The site on this ATP-binding protein asks a binder to handle two kinds of chemistry at once: its strands and loops set charged side chains, which are costly to strip of water, beside aromatic rings and leucines, which favor burial.

The target sequence, possibly one domain of the protein: MKGALRCLPSAAAAGPIPPATENLSYSMLLPGGAYCAGLARRSIESLLSRHGLSDLCETAALAASELVAAAYRFTPDREMILRVRWQFEALRIVLYDQHPAHPSPVAAEECRDRRSRSMWLLAAAVDAHGGDWGLAPVLTPGGGTKSWALLHR

The starting design, a 94-residue minibinder: MSENLDEKFDKAYEKAKEYFKKIDFDPDETLTFKEFLIYFTHKFLGIPYNKNFKKTPEYKIIKKRVKKLLKKVLGKNYDRDEATFKEFREYFEK

Predicted structure:
């Protein structure tokens, strides 16, 4: 292969992007089986270690597994998207599922209350850390639930 | 406190304006009111968002003013409890 043209960026191109806290940004499509909570946990542990956030690792891994497990319980066997980003000087863990739309705002609120009460372990862990978490409907057509945890360093 | 709360909000608003003009974002990504309150307080006001802050009288004032700001970002959609990054950018670019 001597003399072959190299597929390199121009001289103005940046070098390799090393992992840093500021560039932690990942999205994972999860197939939605019962095993996905464990995969999410292990993935978060790996990502945080690589990006210099080992101090958040135990709480974040618990949060990710609880968010995914709750999505599985309330909307089993449907795909979900887990996003993990360092943003707003905090670790944001967001889970998007395919939970069906409800016929009324009252029914939606009751369902969110049931799900929220079921997430007591996440709530306790996040409170002990000094972070926050929540649930919200997805704004786009097709619905779903956004559940999230936010952890400060 | 050498600055009053109004001055802190003016500075925080300008920081938010600059930030949302420049960010690269997924246009469908959103912030709920709770997320926006935490971020605005921590990043733009420079006040650690924790249990001690939530016990202060300033917490109630900041929460109310940030909620009013979110309603302005949402405009006609003020019944929603969250806004997209696109909505924040469009608001601050006006």

All structures here are modeled, and every verdict on binding is a prediction drawn from them, not a measurement. Each variant makes replacements in the parent, the best binder so far, and is compared with it.

## Variant 1: position 70

Phenylalanine goes in place of Leu70, which sits in the binder's fourth helix without lasting target contact. Computed binding holds level, and leucine stays. The ring also makes no steady contact, which probably explains the tie.

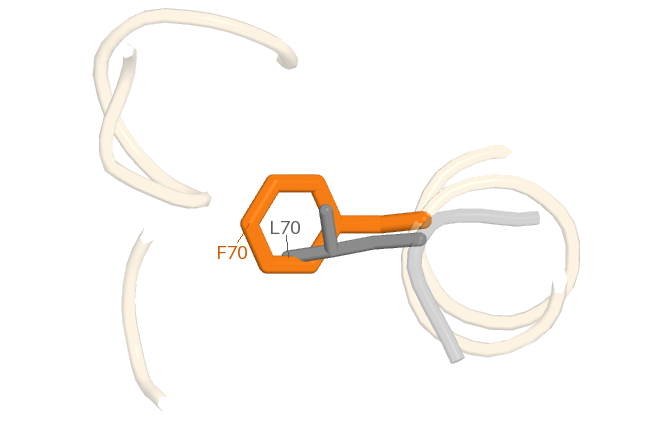
Phenylalanine in place of Leu70, old side chain gray and new orange; target residues, blue in close-ups, are too distant to draw. Each close-up shows one of several predicted models, with close polar atoms joined by dashes; only those that persist from model to model count as bonds in the text.

## Variant 2: position 35

Alanine goes in place of Glu35, a second-helix residue that forms salt bridges with the target's Arg92 and Lys146 and rests against its Trp148. The variant is expected to be a weaker binder and is dropped. No reliable pose emerges, plausibly because a methyl group cannot pair with either positive charge.

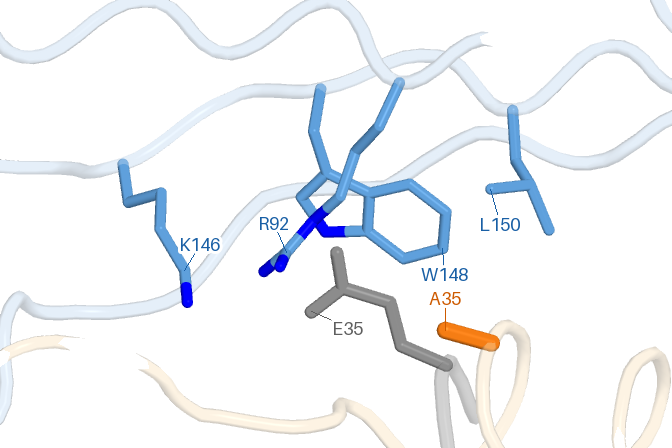
Alanine in place of Glu35, with target Arg92, Lys146 and Trp148.

## Variant 3: position 82

The binder's second strand takes glutamine in place of Glu82, which touches target Leu139 and pairs with target Lys146. Computed binding goes up sharply, making this the parent. Gln82 keeps the leucine contact and trades the salt bridge for a hydrogen bond to the backbone of target Pro137. An amide can donate to a backbone carbonyl, as a carboxylate cannot, which may explain the gain.

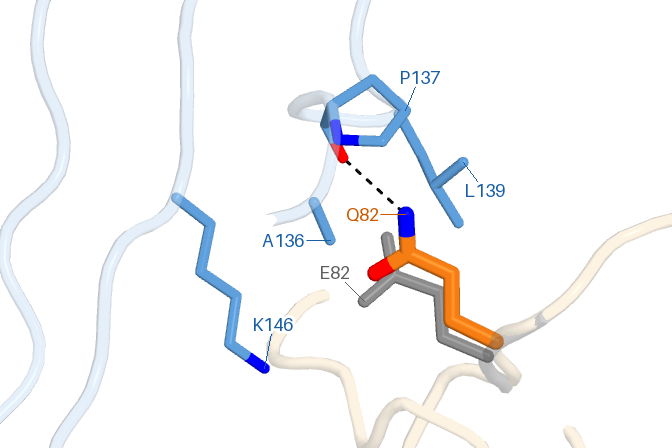
Glutamine in place of Glu82, with target Pro137, Leu139 and Lys146.

## Variant 4: position 35

Leucine is tried in place of Glu35, the partner of target Arg92, Lys146 and Trp148. It comes out far behind in the prediction, so glutamate remains. The binder cannot be placed with confidence, suggesting that hydrophobic bulk is no substitute for the charge pairs.

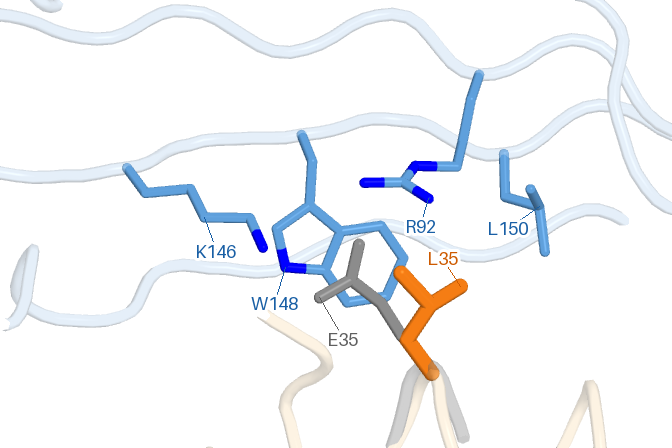
Leucine in place of Glu35, with target Arg92, Lys146 and Trp148.

## Variant 5: position 32

The binder's first strand takes phenylalanine in place of Thr32, which only grazes target Ala136, Lys146 and Trp148. Computed binding goes down steeply, and the parent stands. The ring packs against those residues, but binder Glu35 loses target Trp148, binder Lys34 its hydrogen bond to target Trp133, and binder Lys51 its salt bridge to target Asp127. The ring probably crowds its neighbors out of position.

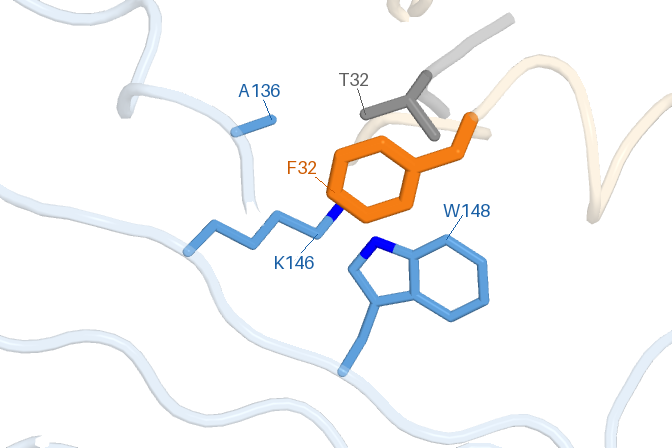
Phenylalanine in place of Thr32, with target Ala136, Lys146 and Trp148.

## Variant 6: positions 35 and 80

Threonine in place of Glu35 comes with lysine in place of Arg80. The glutamate bridges target Arg92 and Lys146, while the loop arginine lies against target Leu139. This variant is expected to be a much weaker binder and is set aside. Its pose is uncertain; losing the carboxylate is the likely cause, though the lysine's share is unknown.

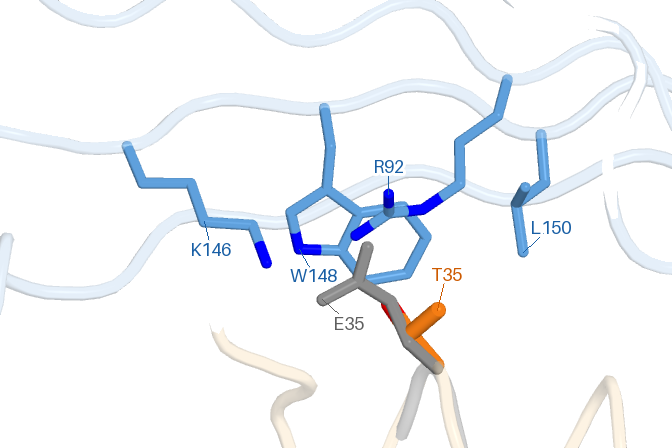
Threonine in place of Glu35, laid onto the parent's pose, with target Arg92, Lys146 and Trp148.

## Variant 7: positions 34 and 35

Tryptophan goes in place of both Lys34 and Glu35. The lysine pairs with target Asp132 and bonds to the backbone of target Trp133, the glutamate pairs with target Arg92 and Lys146, and both touch target Trp148. The prediction puts the variant far behind the parent, which stays. No dependable pose is found, and lost charges or added bulk at either position could be responsible.

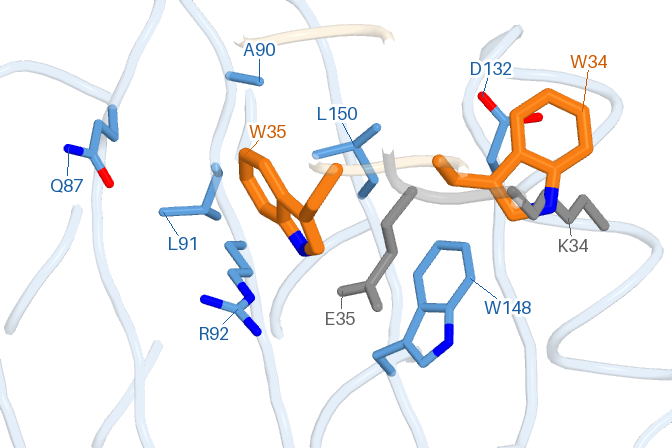
Tryptophan in place of Lys34 and Glu35, with target Arg92, Asp132 and Trp148.

## Variant 8: positions 35 and 39

The second helix takes arginine in place of Glu35, partner of target Arg92 and Lys146, and histidine in place of Tyr39, which leans on target Phe88. Computed binding goes down, and neither is kept. The binder adopts a different pose, with Arg35 bonding to the target backbone at Gln87 and Phe88, and His39 touching target Phe88 and bonding to target Glu89. Repulsion from the glutamate's former partners may drive the shift.

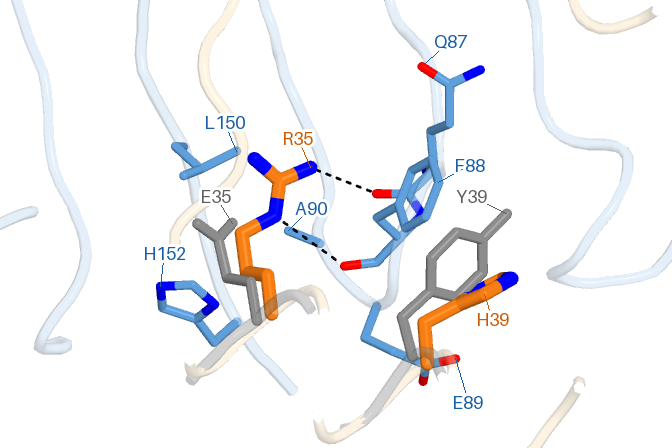
Arginine in place of Glu35 and histidine in place of Tyr39, the parent laid onto the new pose, with target Gln87, Phe88 and Glu89.

## Variant 9: positions 27 and 39

Lysine goes in place of Pro27, a loop residue without steady target contact, and isoleucine in place of Tyr39, which meets target Phe88. The pair comes out far ahead in the prediction and is carried forward. Lys27 has no lasting partner, while Ile39 touches both Phe88 and Leu150 of the target. Binder Tyr19, Phe20 and Lys43 gain contacts with that phenylalanine, though binder Glu29 loses target Arg83. The smaller, branched side chain may let its neighbors close around the ring, but this variant cannot apportion credit.

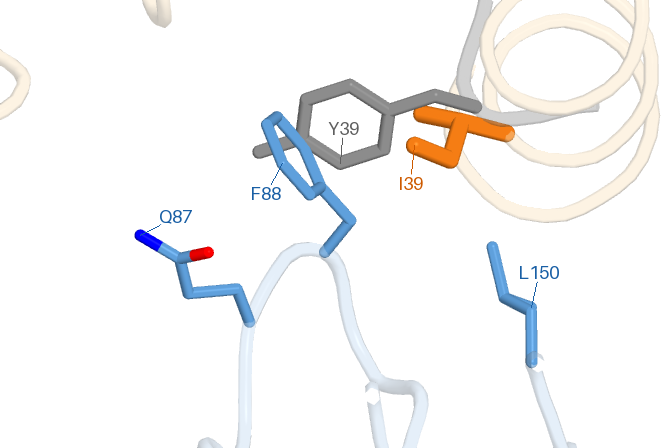
Isoleucine in place of Tyr39, with target Gln87, Phe88 and Leu150.

## Variant 10: position 5

The first helix takes isoleucine in place of Leu5, which has no regular target partner. The prediction is essentially unchanged, and leucine is retained. Isoleucine finds no partner either, so the interface probably registers little difference.

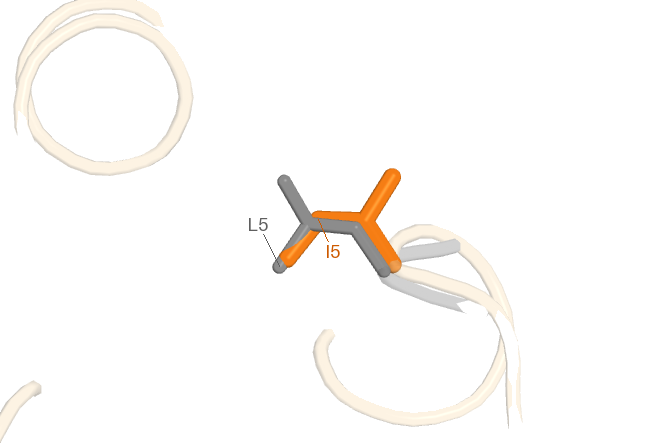
Isoleucine in place of Leu5, with no target residue near enough to draw.

## Variant 11: position 85

Tyrosine goes in place of Phe85, which reaches from the binder's fifth helix to target Gln87 and Phe88. The variant is expected to bind about as well, leaving the parent unchanged. Tyr85 adds hydrogen bonds to target Gln87 and Arg92, and binder Tyr49 engages target Gly131, but binder Tyr19 loses its bond to the backbone of target Phe88. Gains and losses may cancel.

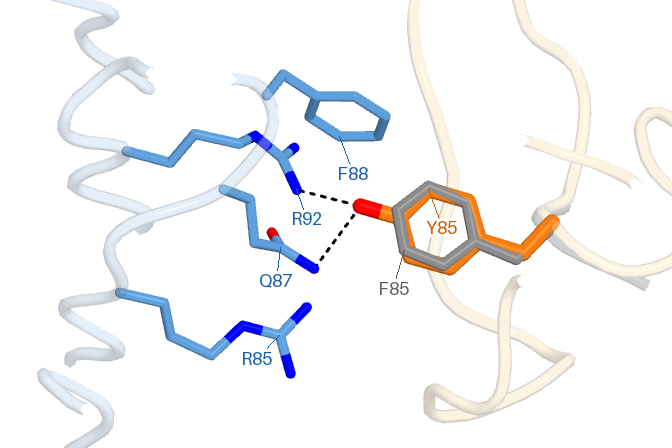
Tyrosine in place of binder Phe85, with target Gln87, Phe88 and Arg92.

## Variant 12: positions 20 and 43

Aspartate in place of Phe20, in the first helix, accompanies valine in place of Lys43, in the second. Both old residues touch target Phe88, and the lysine also pairs with target Glu89. A weaker binder is expected, so both replacements are dropped. Asp20 has no steady contact, while Val43 keeps the packing without the salt bridge. Either loss could account for the decline.

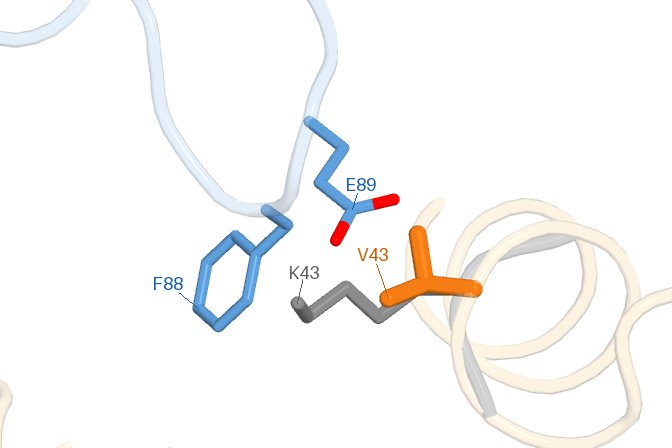
Valine in place of Lys43, with target Phe88 and Glu89.

## Variant 13: position 38

The second helix takes serine in place of Ile38, which lies against target Asp132, Trp148 and His152. Computed binding goes up, and this becomes the parent. Ser38 hydrogen-bonds to target His152, and binder Tyr49 now bonds to target Asp132, against which binder Lys34 stops packing. A small hydroxyl side chain seems to suit these polar neighbors better than a hydrocarbon.

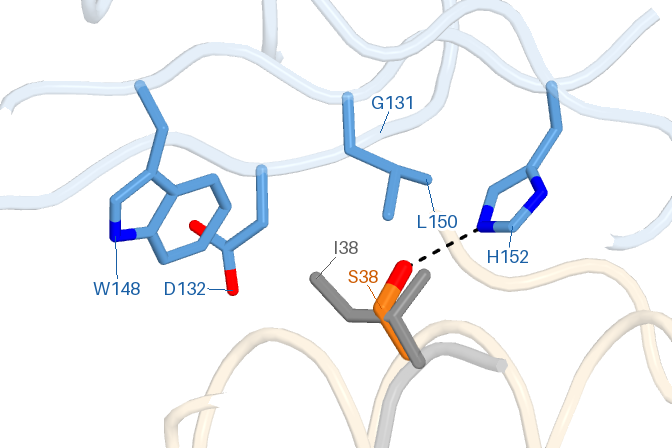
Serine in place of Ile38, with target Asp132, Trp148 and His152.

## Variant 14: position 29

Lysine goes in place of Glu29, a loop residue salt-bridged to target Arg85 and Arg92. The variant falls far behind in the prediction and is discarded. Both bridges vanish and Lys29 sits near target Arg85, so repulsion probably compounds the lost attraction.

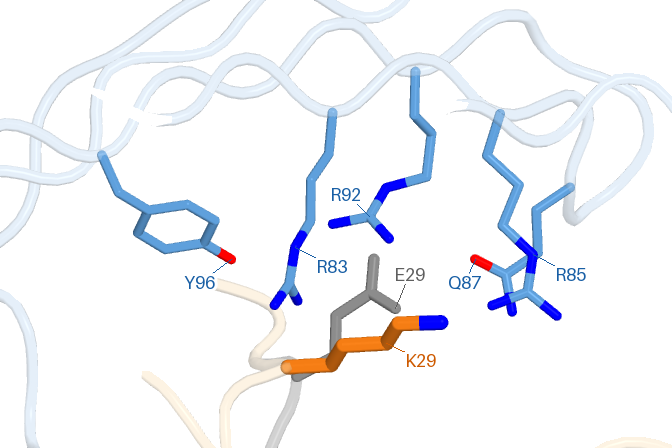
Lysine in place of Glu29, with target Arg83, Arg85 and Arg92.

## Variant 15: position 39

Tyrosine returns in place of Ile39, which contacts target Phe88 and Leu150. Computed binding goes down, so isoleucine stays. Tyr39 touches target Gln87 and Phe88, and some contacts form elsewhere, but binder Tyr19, Phe20 and Leu31 each lose an interaction with that phenylalanine. Since binder Lys27 is still present, this isolates a benefit of isoleucine, probably the room it leaves around the target's ring.

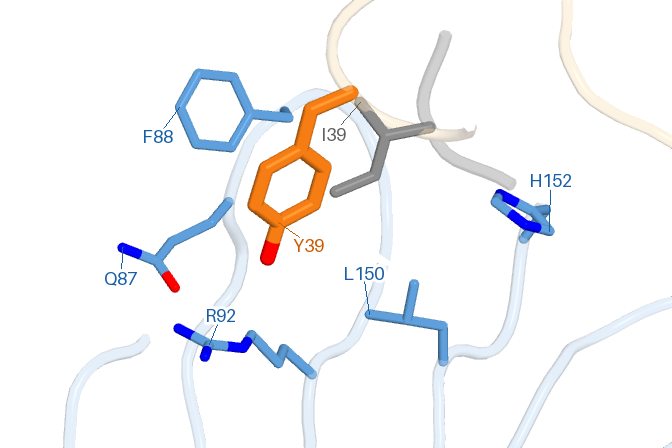
Tyrosine in place of Ile39, with target Gln87, Phe88 and Leu150.

## Variant 16: position 24

Threonine goes in place of Asp24, a loop residue that just brushes target Gln87. The prediction is roughly a tie, and aspartate remains. Thr24 makes no lasting contact, suggesting that the original one contributes little.

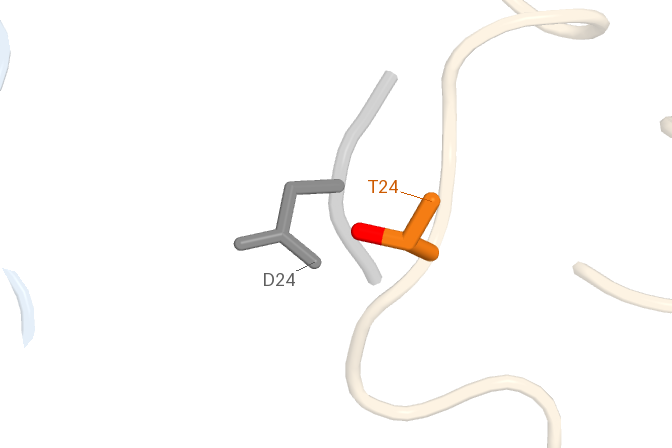
Threonine in place of Asp24, with no target residue within drawing distance.

## Variant 17: position 26

The same loop takes glutamine in place of Asp26, which forms salt bridges with target Arg83 and Arg85. Computed binding hardly moves, and the parent is retained. Gln26 only skims target Arg83; the contacts do not explain why losing the bridges costs so little.

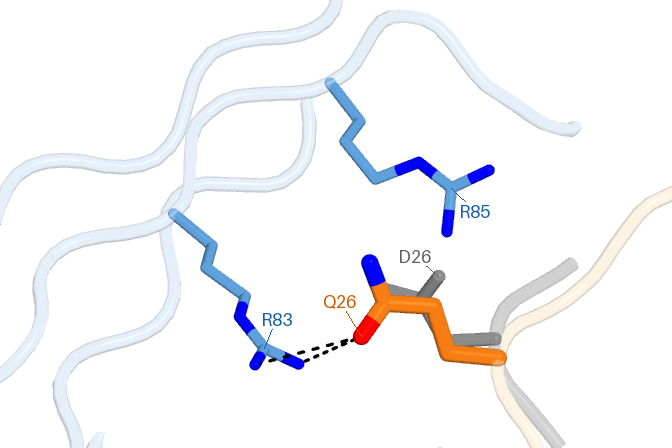
Glutamine in place of Asp26, with target Arg83 and Arg85.

## Variant 18: position 32

Aspartate goes in place of Thr32, in light contact with target Ala136, Lys146 and Trp148. The variant comes out about even in the prediction, so threonine stays. Asp32 packs against that alanine and tryptophan and hydrogen-bonds to the latter. Set beside phenylalanine here, this suggests that fitting the space matters more than adding contacts.

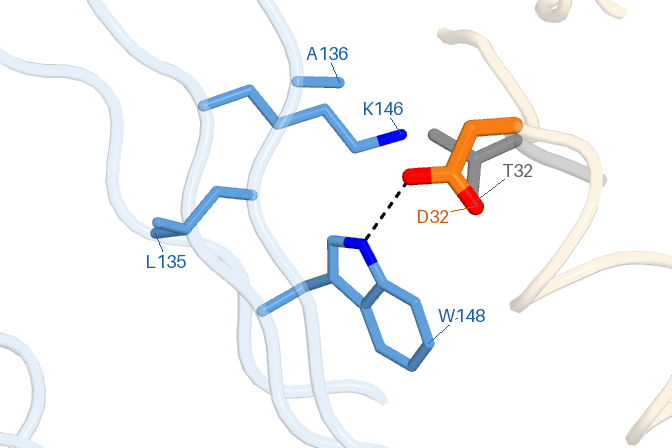
Aspartate in place of Thr32, with target Ala136, Lys146 and Trp148.

## The resulting design

Variant 13 is the best overall and is expected to be a much stronger binder than the start. It carries lysine in place of Pro27, serine in place of Ile38, isoleucine in place of Tyr39 and glutamine in place of Glu82.

Its sequence: MSENLDEKFDKAYEKAKEYFKKIDFDKDETLTFKEFLSIFTHKFLGIPYNKNFKKTPEYKIIKKRVKKLLKKVLGKNYDRDQATFKEFREYFEK

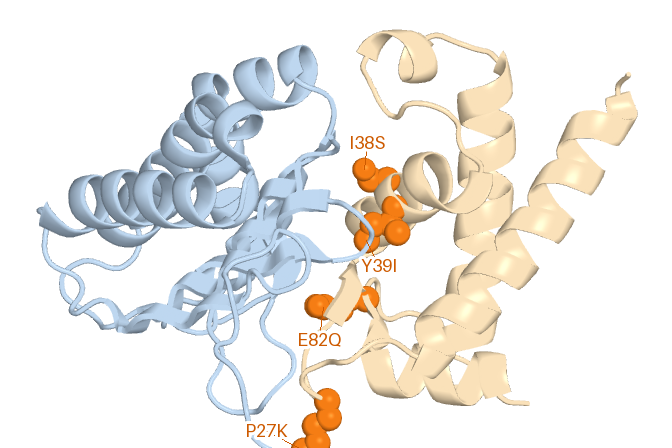
The final complex, target pale blue and binder pale orange, with side chains that differ from the start as orange spheres.

## What the target wants

The predictions favor acidic side chains at binder positions 29 and 35, facing the target's Arg85, Arg92 and Lys146. Around target Phe88 they favor a compact hydrophobic residue at binder position 39, surrounded in the model by the binder's Tyr19, Phe20, Ile23, Leu31, Lys43 and Phe85. They also prefer neutral hydrogen bonding from binder Gln82 to the backbone of target Pro137, and from binder Ser38 to target His152.

The computed results argue against removing the binder's carboxylate at 35, reversing its charge at 29, or placing a bulky ring at 32 or 39. Binder Phe20, Lys34 and Lys43 look worth keeping, though each is replaced only alongside another residue. The replacements tried at binder positions 5, 24, 26, 70 and 85 make little predicted difference.